# Minibinder design against PqqD

The target was coenzyme PQQ synthesis protein D (PqqD) from Thermoactinomycetaceae.

Target sequence: MQFSIPEHIQLTEIEGRWVLLDCRANRFFAINKTGAEFLEQVNLCGEIELAIHHISRAYEIPFERAKNDMEQFIRNLSEKELIFGL

Starting binder: QDNELFEFFEIDLDDFTLAMSRKARKKLLKIIEEFIDRFARKLIRLEKALRKNSKDRKRYKRKIEEVSEAREEFKSFAEEIEEIIEEEEEQ

This is the structural model for those sequences.
């Protein structure tokens, strides 16, 4: 478990689109279904490697490539203060 | 695009809210209300845990403050969305 989502950041789906709501800064961020599923898995069970493995199998891409894409996604979220490291 | 697996971009609150259908705007406000209710129930659970567990009092108090603050921020967020909708409908 390498990060946490603050309580003022909430994930929801609106009209088939996944959004992160930042109620403190009054900002919305769109993410795709893959991102929403990843964040829900990590938030609920904290098993990052299992989430990467699942994505690698589901999209038929190498584990290392899925891991790299996930790490970039996490950095992007962190730069916007949507997650904090532990 | 650098990351084909994960998409991520910022949406302007005013633009997104005003582009939504009337039905979708009501749904968004209802979703926010459900977050507010969820926070209220979480506060009740945290208050009970604080009373039963004296060893972690500081940690529970900080979490209670965080959740309480988030609940108030979501209330203000809902009001902001309502104001955006009302101002544009008067035009």
């Amino acid at each position: 478990m390498q990060f946490s989502i603050p309580e003022h950041i909430q994930l929801t789906e609106i009209e088939g689109r996944w959004v992160l709501l930042d109620c403190r800064a009054n900002r919305f961020f769109a993410i795709n279904k893959t991102g929403a599923e990843f964040l829900e898995q990590v938030n609920l069970c904290g098993e990052i490697e299992l989430a990467i493995h699942h994505i690698s199998r589901a999209y038929e891409i190498p584990f290392e490539r899925a891991k790299n894409d996930m790490e970039q996604f996490i950095r992007n979220l962190s730069e916007k203060e949507l997650i904090f490291g532990l | 695009q650098d990351n084909e697996l994960f998409e991520f971009f910022e949406i302007d609150l005013d633009d997104f809210t005003l582009a939504m259908s009337r039905k979708a705007r009501k749904k968004l406000l209802k979703i926010i209300e459900e977050f507010i209710d969820r926070f209220a129930r979480k506060l009740i659970r945290l208050e009970k845990a604080l009373r039963k567990n004296s060893k972690d009092r500081k940690r529970y108090k900080r979490k209670i403050e965080e959740v309480s603050e988030a609940r108030e921020e979501f209330k203000s967020f809902a009001e902001e969305i309502e104001e955006i909708i009302e101002e544009e409908e008067e035009q």

Nothing was measured at the bench: all structures and effects on binding are computed predictions.

## F9->V / M20->F

With F9->V / M20->F, the binder was predicted to bind more tightly than the starting design. Its loop residue M20 had only grazed target I14, whereas F20 rested against I14 and V19, hydrophobic partners suited to a ring. In the binder's strand, V9 gave up side-chain contact with target A30 but kept the backbone hydrogen bond. Neither mutation was tested alone. Both were carried forward, making this variant the reference, the best design so far.

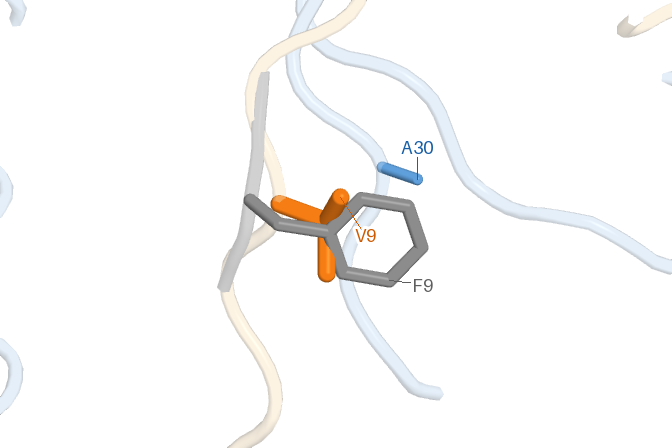
Binder F9->V beside target A30, with the old side chain gray, the new one orange and target residues blue. Each close-up shows one of several predicted models, with close polar atoms joined by dashes; some don't hold up in repeat predictions, and the text doesn't count them.

## N3->H / E7->N

N3->H / E7->N was expected to be a weaker binder than the reference. In the binder's N-terminal loop, N3 had hydrogen-bonded to the backbone of target D69, which H3 hardly reached. Binder N7 gained a backbone-to-backbone bond with target N32 but lost the packing against it. That new bond apparently did not offset the losses, and the reference was kept.

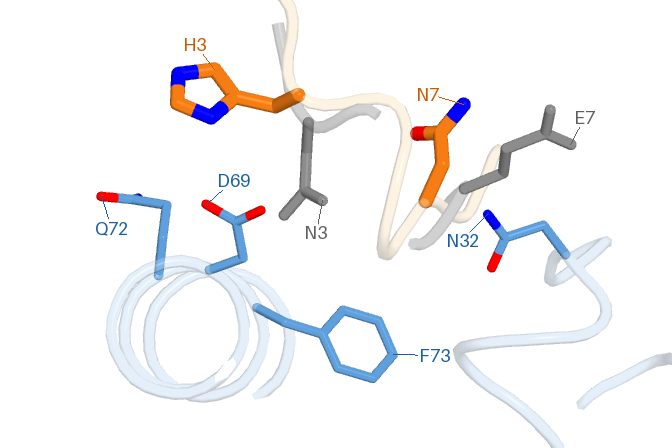
Binder E7->N and N3->H near target N32, D69, Q72 and F73.

## L5->K / F16->Y

The L5->K / F16->Y variant was predicted to bind much more weakly. Binder loop residue L5 had nestled among target T34, I61, A66 and D69; lysine retained only the backbone hydrogen bond to N32. In the binder's first helix, Y16 met target F28 as F16 had. A charge probably suited the leucine's partly hydrophobic site poorly, though the tyrosine may also have contributed.

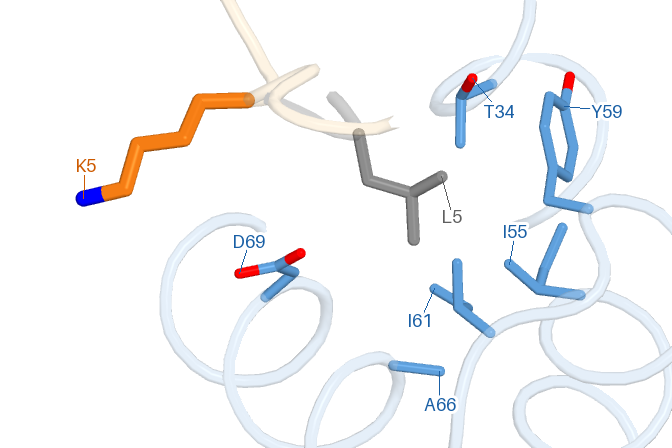
Binder L5->K among target T34, I55, Y59, I61, A66 and D69.

## A19->T / F74->Y

A much weaker binder was expected from A19->T / F74->Y. In the binder's third helix, F74 had lain against target H8, Q10, L21 and C23. Tyrosine hydrogen-bonded to the H8 backbone and packed against C23 and R24, suggesting that its hydroxyl drew the ring out of place. Binder T19 lost the backbone bond to target R17, and binder I32 and F35 parted from target L21.

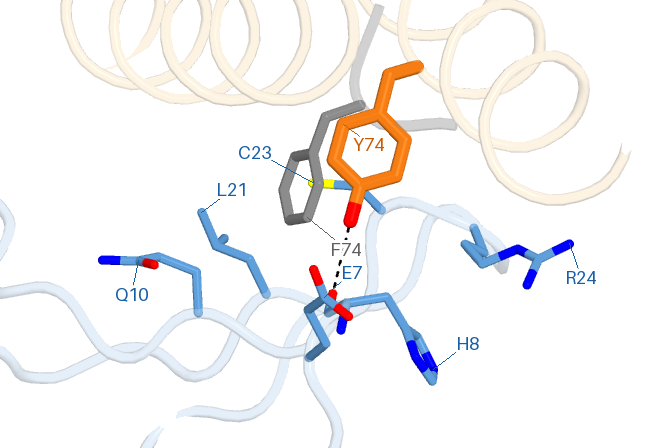
Binder F74->Y with target H8, Q10, L21, C23 and R24.

## E10->M / L28->G / E66->R

E10->M / L28->G / E66->R was predicted to bind much more weakly, and the binder could not be placed reliably. In the reference, binder E10 formed salt bridges with target R27 and K80, binder L28 covered target I14, L21 and F28, and binder E66 hydrogen-bonded to the backbone of target E7. Removing a charge, putting glycine into a hydrophobic contact or reversing a charge could each have hurt.

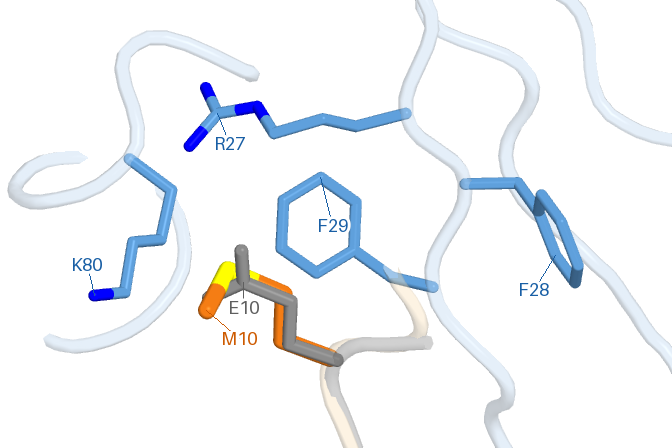
Binder E10->M near target R27, F28, F29 and K80.

## F6->L / E10->F / E66->N

Combining F6->L / E10->F / E66->N gave a variant expected to be a far weaker binder. Binder F6 had filled a site lined by target T34, G35, F38, D69, M70 and F73; in a shifted pose, the smaller leucine met I61, D69 and M70. Binder F10 traded the salt bridges for packing that included target I31, F73 and L77, while binder N66 scarcely reached target E7. The new hydrophobic contacts apparently could not replace the original arrangement.

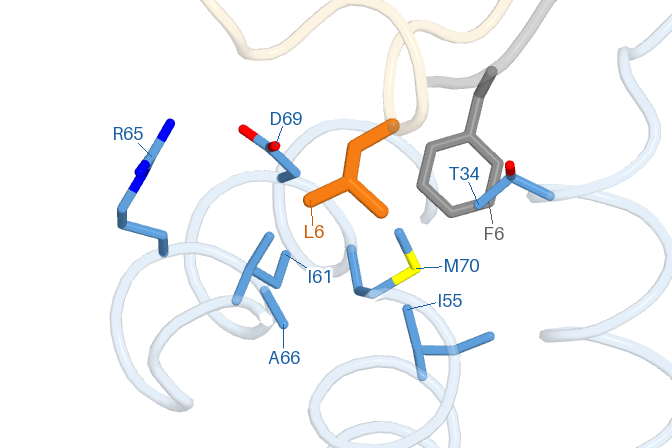
Binder F6->L near target T34, I61, D69 and M70, with the old binder laid onto the new pose.

## A24->V / E73->W

A24->V / E73->W was predicted to bind about as tightly as the reference. In the binder's second helix, V24 added target I14 to its contact with E15. In the third, W73 reached target H8 but gave up the salt bridge to R24. Gains and losses may have cancelled, or these positions may have mattered little. Neither mutation was kept.

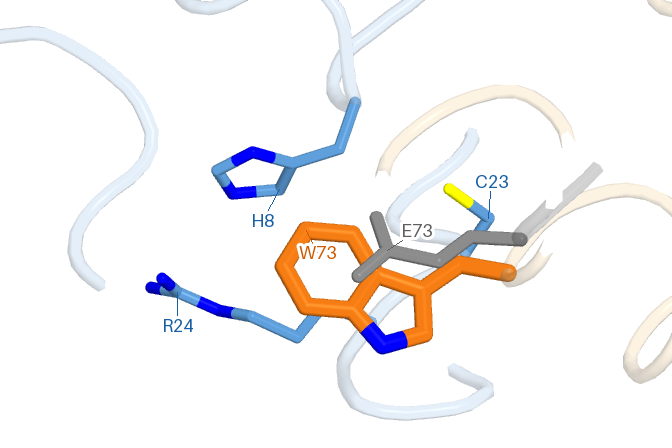
Binder E73->W beside target H8, C23 and R24.

## V67->L / F77->Y

With V67->L / F77->Y, the design was expected to be a much weaker binder. Both sites lay on the binder's third helix, V67 against target E7 and F77 against target C23, N26 and F28. Slightly larger side chains may have crowded this face, but no dependable complex emerged to show a cause.

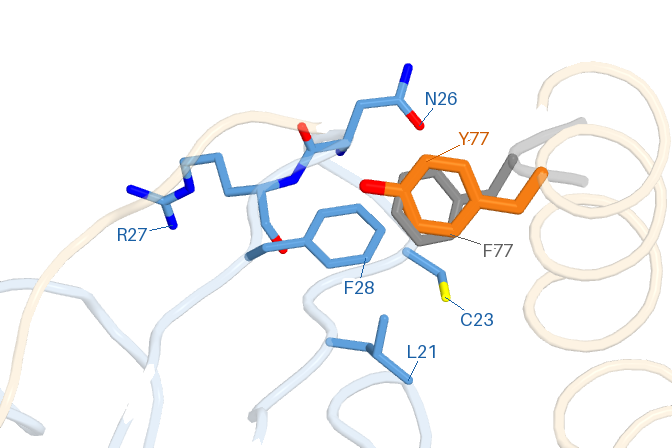
Binder F77->Y with target L21, C23, N26 and F28.

## E7->K / L13->K

The E7->K / L13->K variant was predicted to bind more weakly. Binder L13, in the first helix, had leaned on target N26 and F28, whereas lysine found no lasting partner. Binder K7 still held target N32 through its backbone. Lost hydrophobic cover of target F28 was a plausible cause, although the salt bridge from binder E10 to target K80 also disappeared.

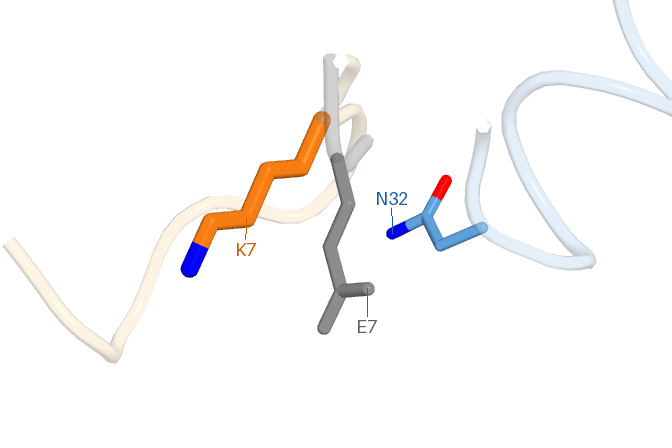
Binder E7->K next to target N32.

## F74->Y / F77->W

F74->Y / F77->W was expected to be a far weaker binder. Both new rings kept the old partners and added hydrogen bonds, binder Y74 to the backbone of target H8 and L21, and binder W77 to target N26. These local contacts did not explain the result. Elsewhere, binder A19, F20 and I32 lost their respective contacts with target R17, V19 and L21, so the extra bulk may have disturbed the wider fit.

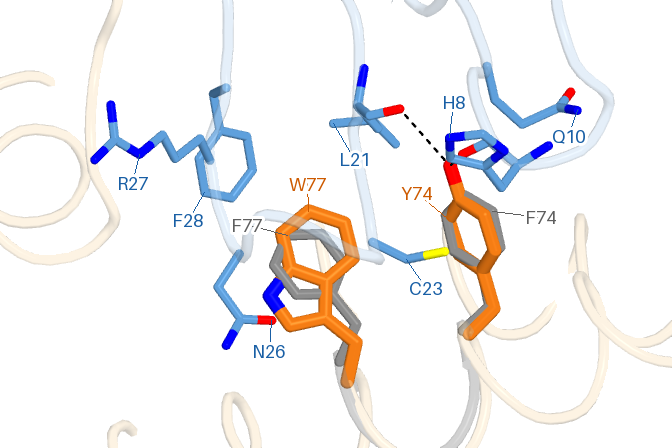
Binder F77->W and F74->Y with target H8, L21, C23, N26 and F28.

## L13->Q / F77->S

After L13->Q / F77->S, the binder was predicted to bind much more weakly. Its L13 and F77 had both pressed against target N26 and F28. Glutamine kept only F28, and the short serine merely brushed N26. Polar side chains probably left this patch around an aromatic ring poorly covered.

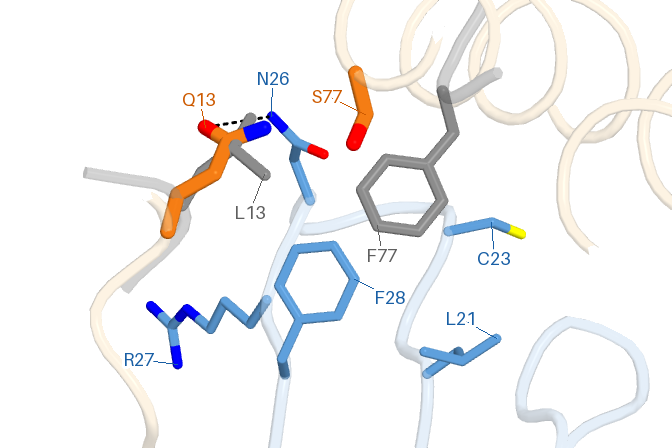
Binder F77->S and L13->Q near target C23, N26 and F28.

## A19->M / A24->G / E73->G

A19->M / A24->G / E73->G was expected to be a stronger binder. At the end of the binder's first helix, M19 lay against target R17, replacing a backbone hydrogen bond with side-chain packing. Binder G24 and S21 gained backbone bonds to target E15, perhaps because glycine allowed a closer approach. Binder G73 surrendered the salt bridge to target R24. No single mutation could be credited, and all three entered the new reference.

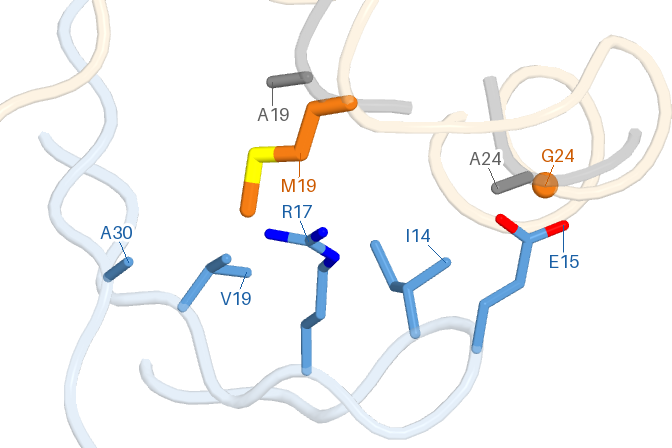
Binder A19->M and A24->G near target I14, E15, R17 and V19.

## L5->K / R38->T

Against the new reference, L5->K / R38->T was predicted to bind more weakly. Binder K5 again lost the leucine's packing, here with target I55, I61, A66 and D69, which supported a preference for a hydrophobic side chain. In the binder's second helix, the shorter T38 also dropped the arginine's hydrogen bond to target Q10.

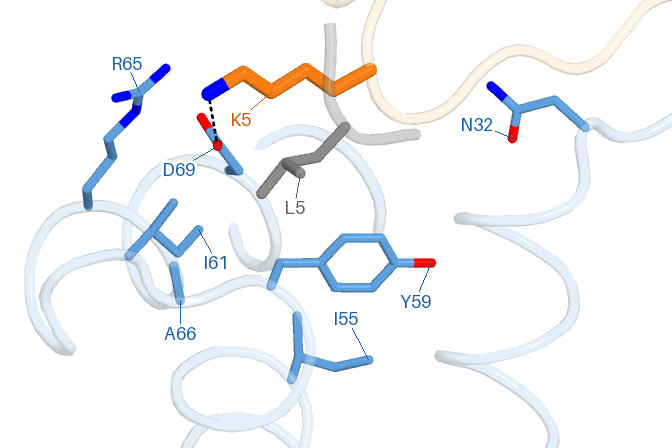
Binder L5->K among target N32, I55, I61, A66 and D69.

## I11->K / F74->W / F77->I

A far weaker binder was expected from I11->K / F74->W / F77->I. Binder K11 preserved strand pairing with target F28 but lost side-chain contact with F28 and A30. Binder W74 left target H8 and Q10 and picked up D22, while binder I77 no longer reached target L21 or C23. Intact backbone pairing seemed insufficient without well-fitted side chains around it.

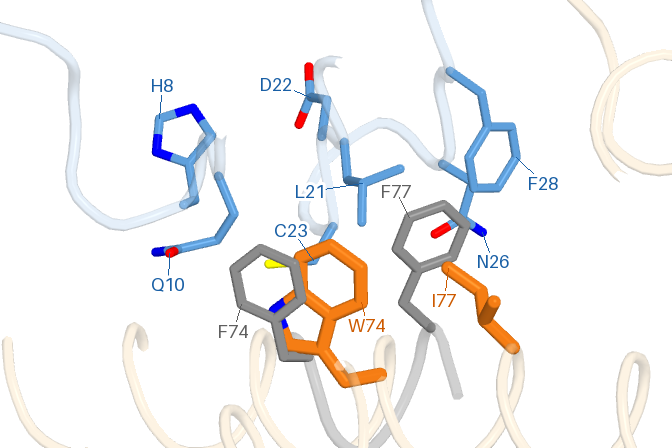
Binder F74->W and F77->I with target H8, Q10, L21, D22, C23 and F28.

## E7->G / I31->V

E7->G / I31->V left predicted binding essentially unchanged. Binder G7 hydrogen-bonded to target N32 through its backbone, which requires no side chain, and V31 in the binder's second helix still touched target T12. Binder N3 and E10 lost their bonds to target D69 and K80, respectively, perhaps offset by new packing elsewhere. The reference stayed as it was.

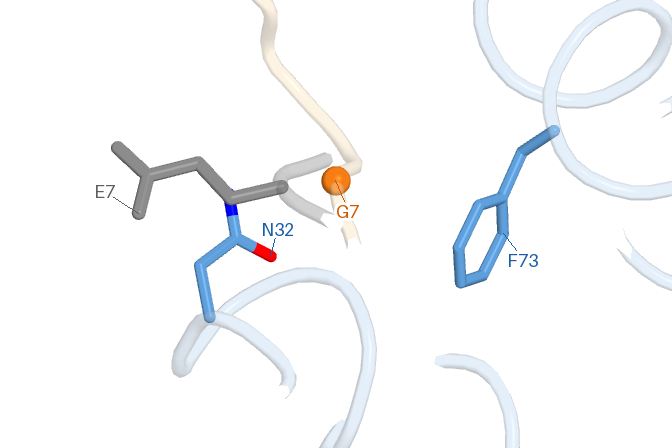
Binder E7->G near target N32 and F73.

## D2->E / L5->K / F6->K

The D2->E / L5->K / F6->K variant was expected to be a weaker binder. Binder L5 and F6 had tucked against the target's helices, but K5 made no stable contact and K6 only skimmed target N32 and D69. Binder E2 hardly reached target R65, and D2 had lacked a steady partner. Replacing neighboring hydrophobic anchors with charges was the likely cost.

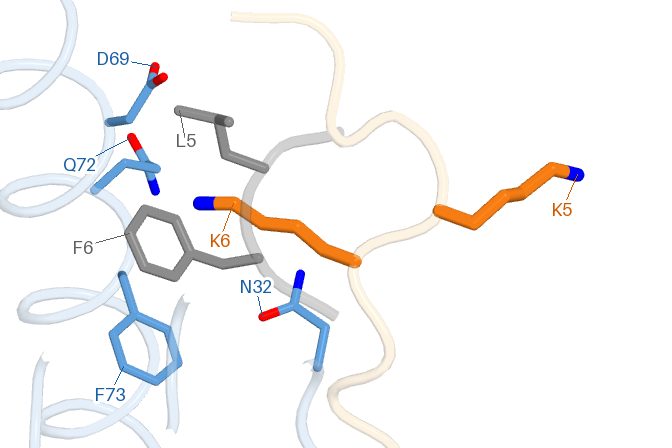
Binder F6->K and L5->K near target N32, D69, Q72 and F73, with the old binder laid onto the new pose.

## N3->E / F74->W

With N3->E / F74->W, the design was predicted to bind more weakly. Binder E3 lost the asparagine's hold on target D69, possibly through repulsion between the acids. Binder W74 kept the phenylalanine's partners, adding target I9 and a hydrogen bond to the backbone of target E7. However, binder F39, E66 and A70 lost nearby interactions, suggesting that the larger ring displaced its neighbors.

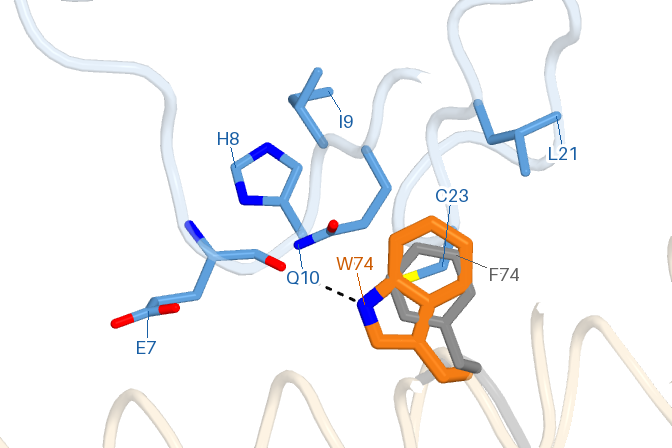
Binder F74->W with target E7, H8, I9, Q10, L21 and C23.

## M19->P / F39->I / E80->M

M19->P / F39->I / E80->M was expected to be a much weaker binder. Binder P19 still touched target R17, though proline can strain a helix. In the binder's second helix, I39 fell short of target E7 and Q10, which the ring had reached. In its third, M80 lost the glutamate's hydrogen bond and packing with target N26. Any of these could have contributed.

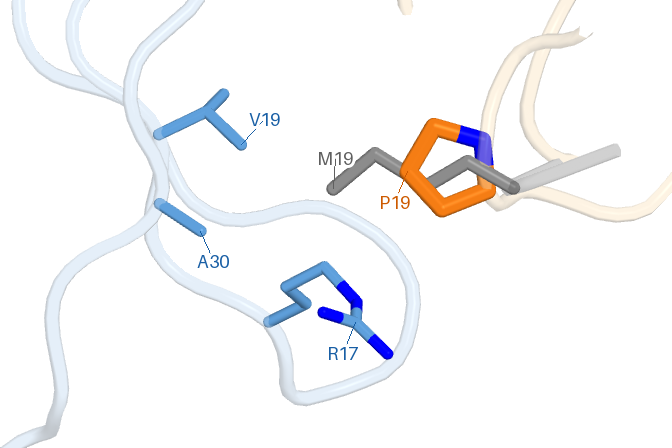
Binder M19->P near target R17, V19 and A30.

## L28->M / E66->R / E80->D

The L28->M / E66->R / E80->D variant was predicted to bind more weakly. Binder M28 retained target I14, L21 and F28, and binder D80 kept the hydrogen bond to target N26 without the packing. The clearest change was at binder R66, which lost the bond to the backbone of target E7, although its effect was not isolated.

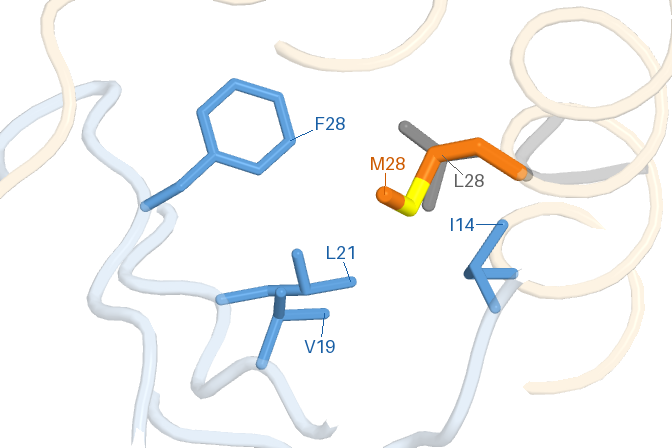
Binder L28->M among target I14, V19, L21 and F28.

## F9->V / A19->M / M20->F / A24->G / E73->G

The best design overall carried these five mutations. It was predicted to bind much more tightly than the starting design, with a confidently modelled interface.

Final sequence: QDNELFEFVEIDLDDFTLMFSRKGRKKLLKIIEEFIDRFARKLIRLEKALRKNSKDRKRYKRKIEEVSEAREGFKSFAEEIEEIIEEEEEQ

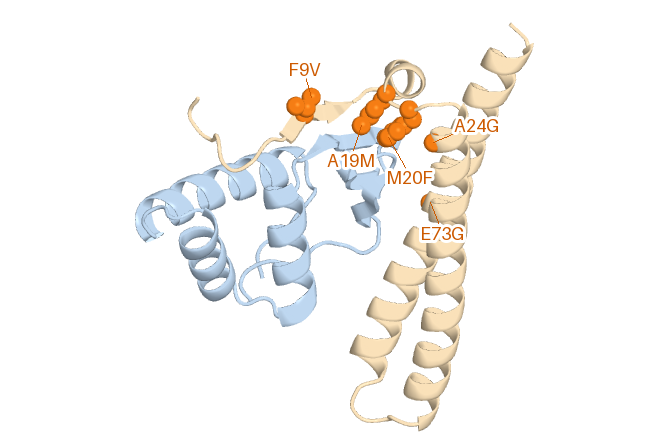
The final complex, with the target pale blue, the binder pale orange and side chains that differ from the start as orange spheres.

Because mutations always came in groups, preferences at single positions remained inferences. The predictions favored hydrophobic binder residues L5 and F6 against the target's helices, where the untested binder F8 also sat. Binder V9 and I11 paired with the target strand at A30 and F28, and the acidic binder E10 met target R27 and K80. Nonpolar binder I11, L13 and L28 surrounded target F28.

At binder positions 74 and 77, the predictions favored phenylalanine: every variant replacing either was expected to be a weaker binder, even with added hydrogen bonds. They also favored binder M19, F20 and G24 near target I14, E15 and R17, along with keeping binder F39 and the hydrogen bonds of binder N3, R38, E66 and E80. Binder positions 24, 31 and 73 tolerated change, and position 7 accepted glycine. The changes to avoid, by these predictions, were charged or polar residues at hydrophobic anchors and larger rings where phenylalanine already fitted.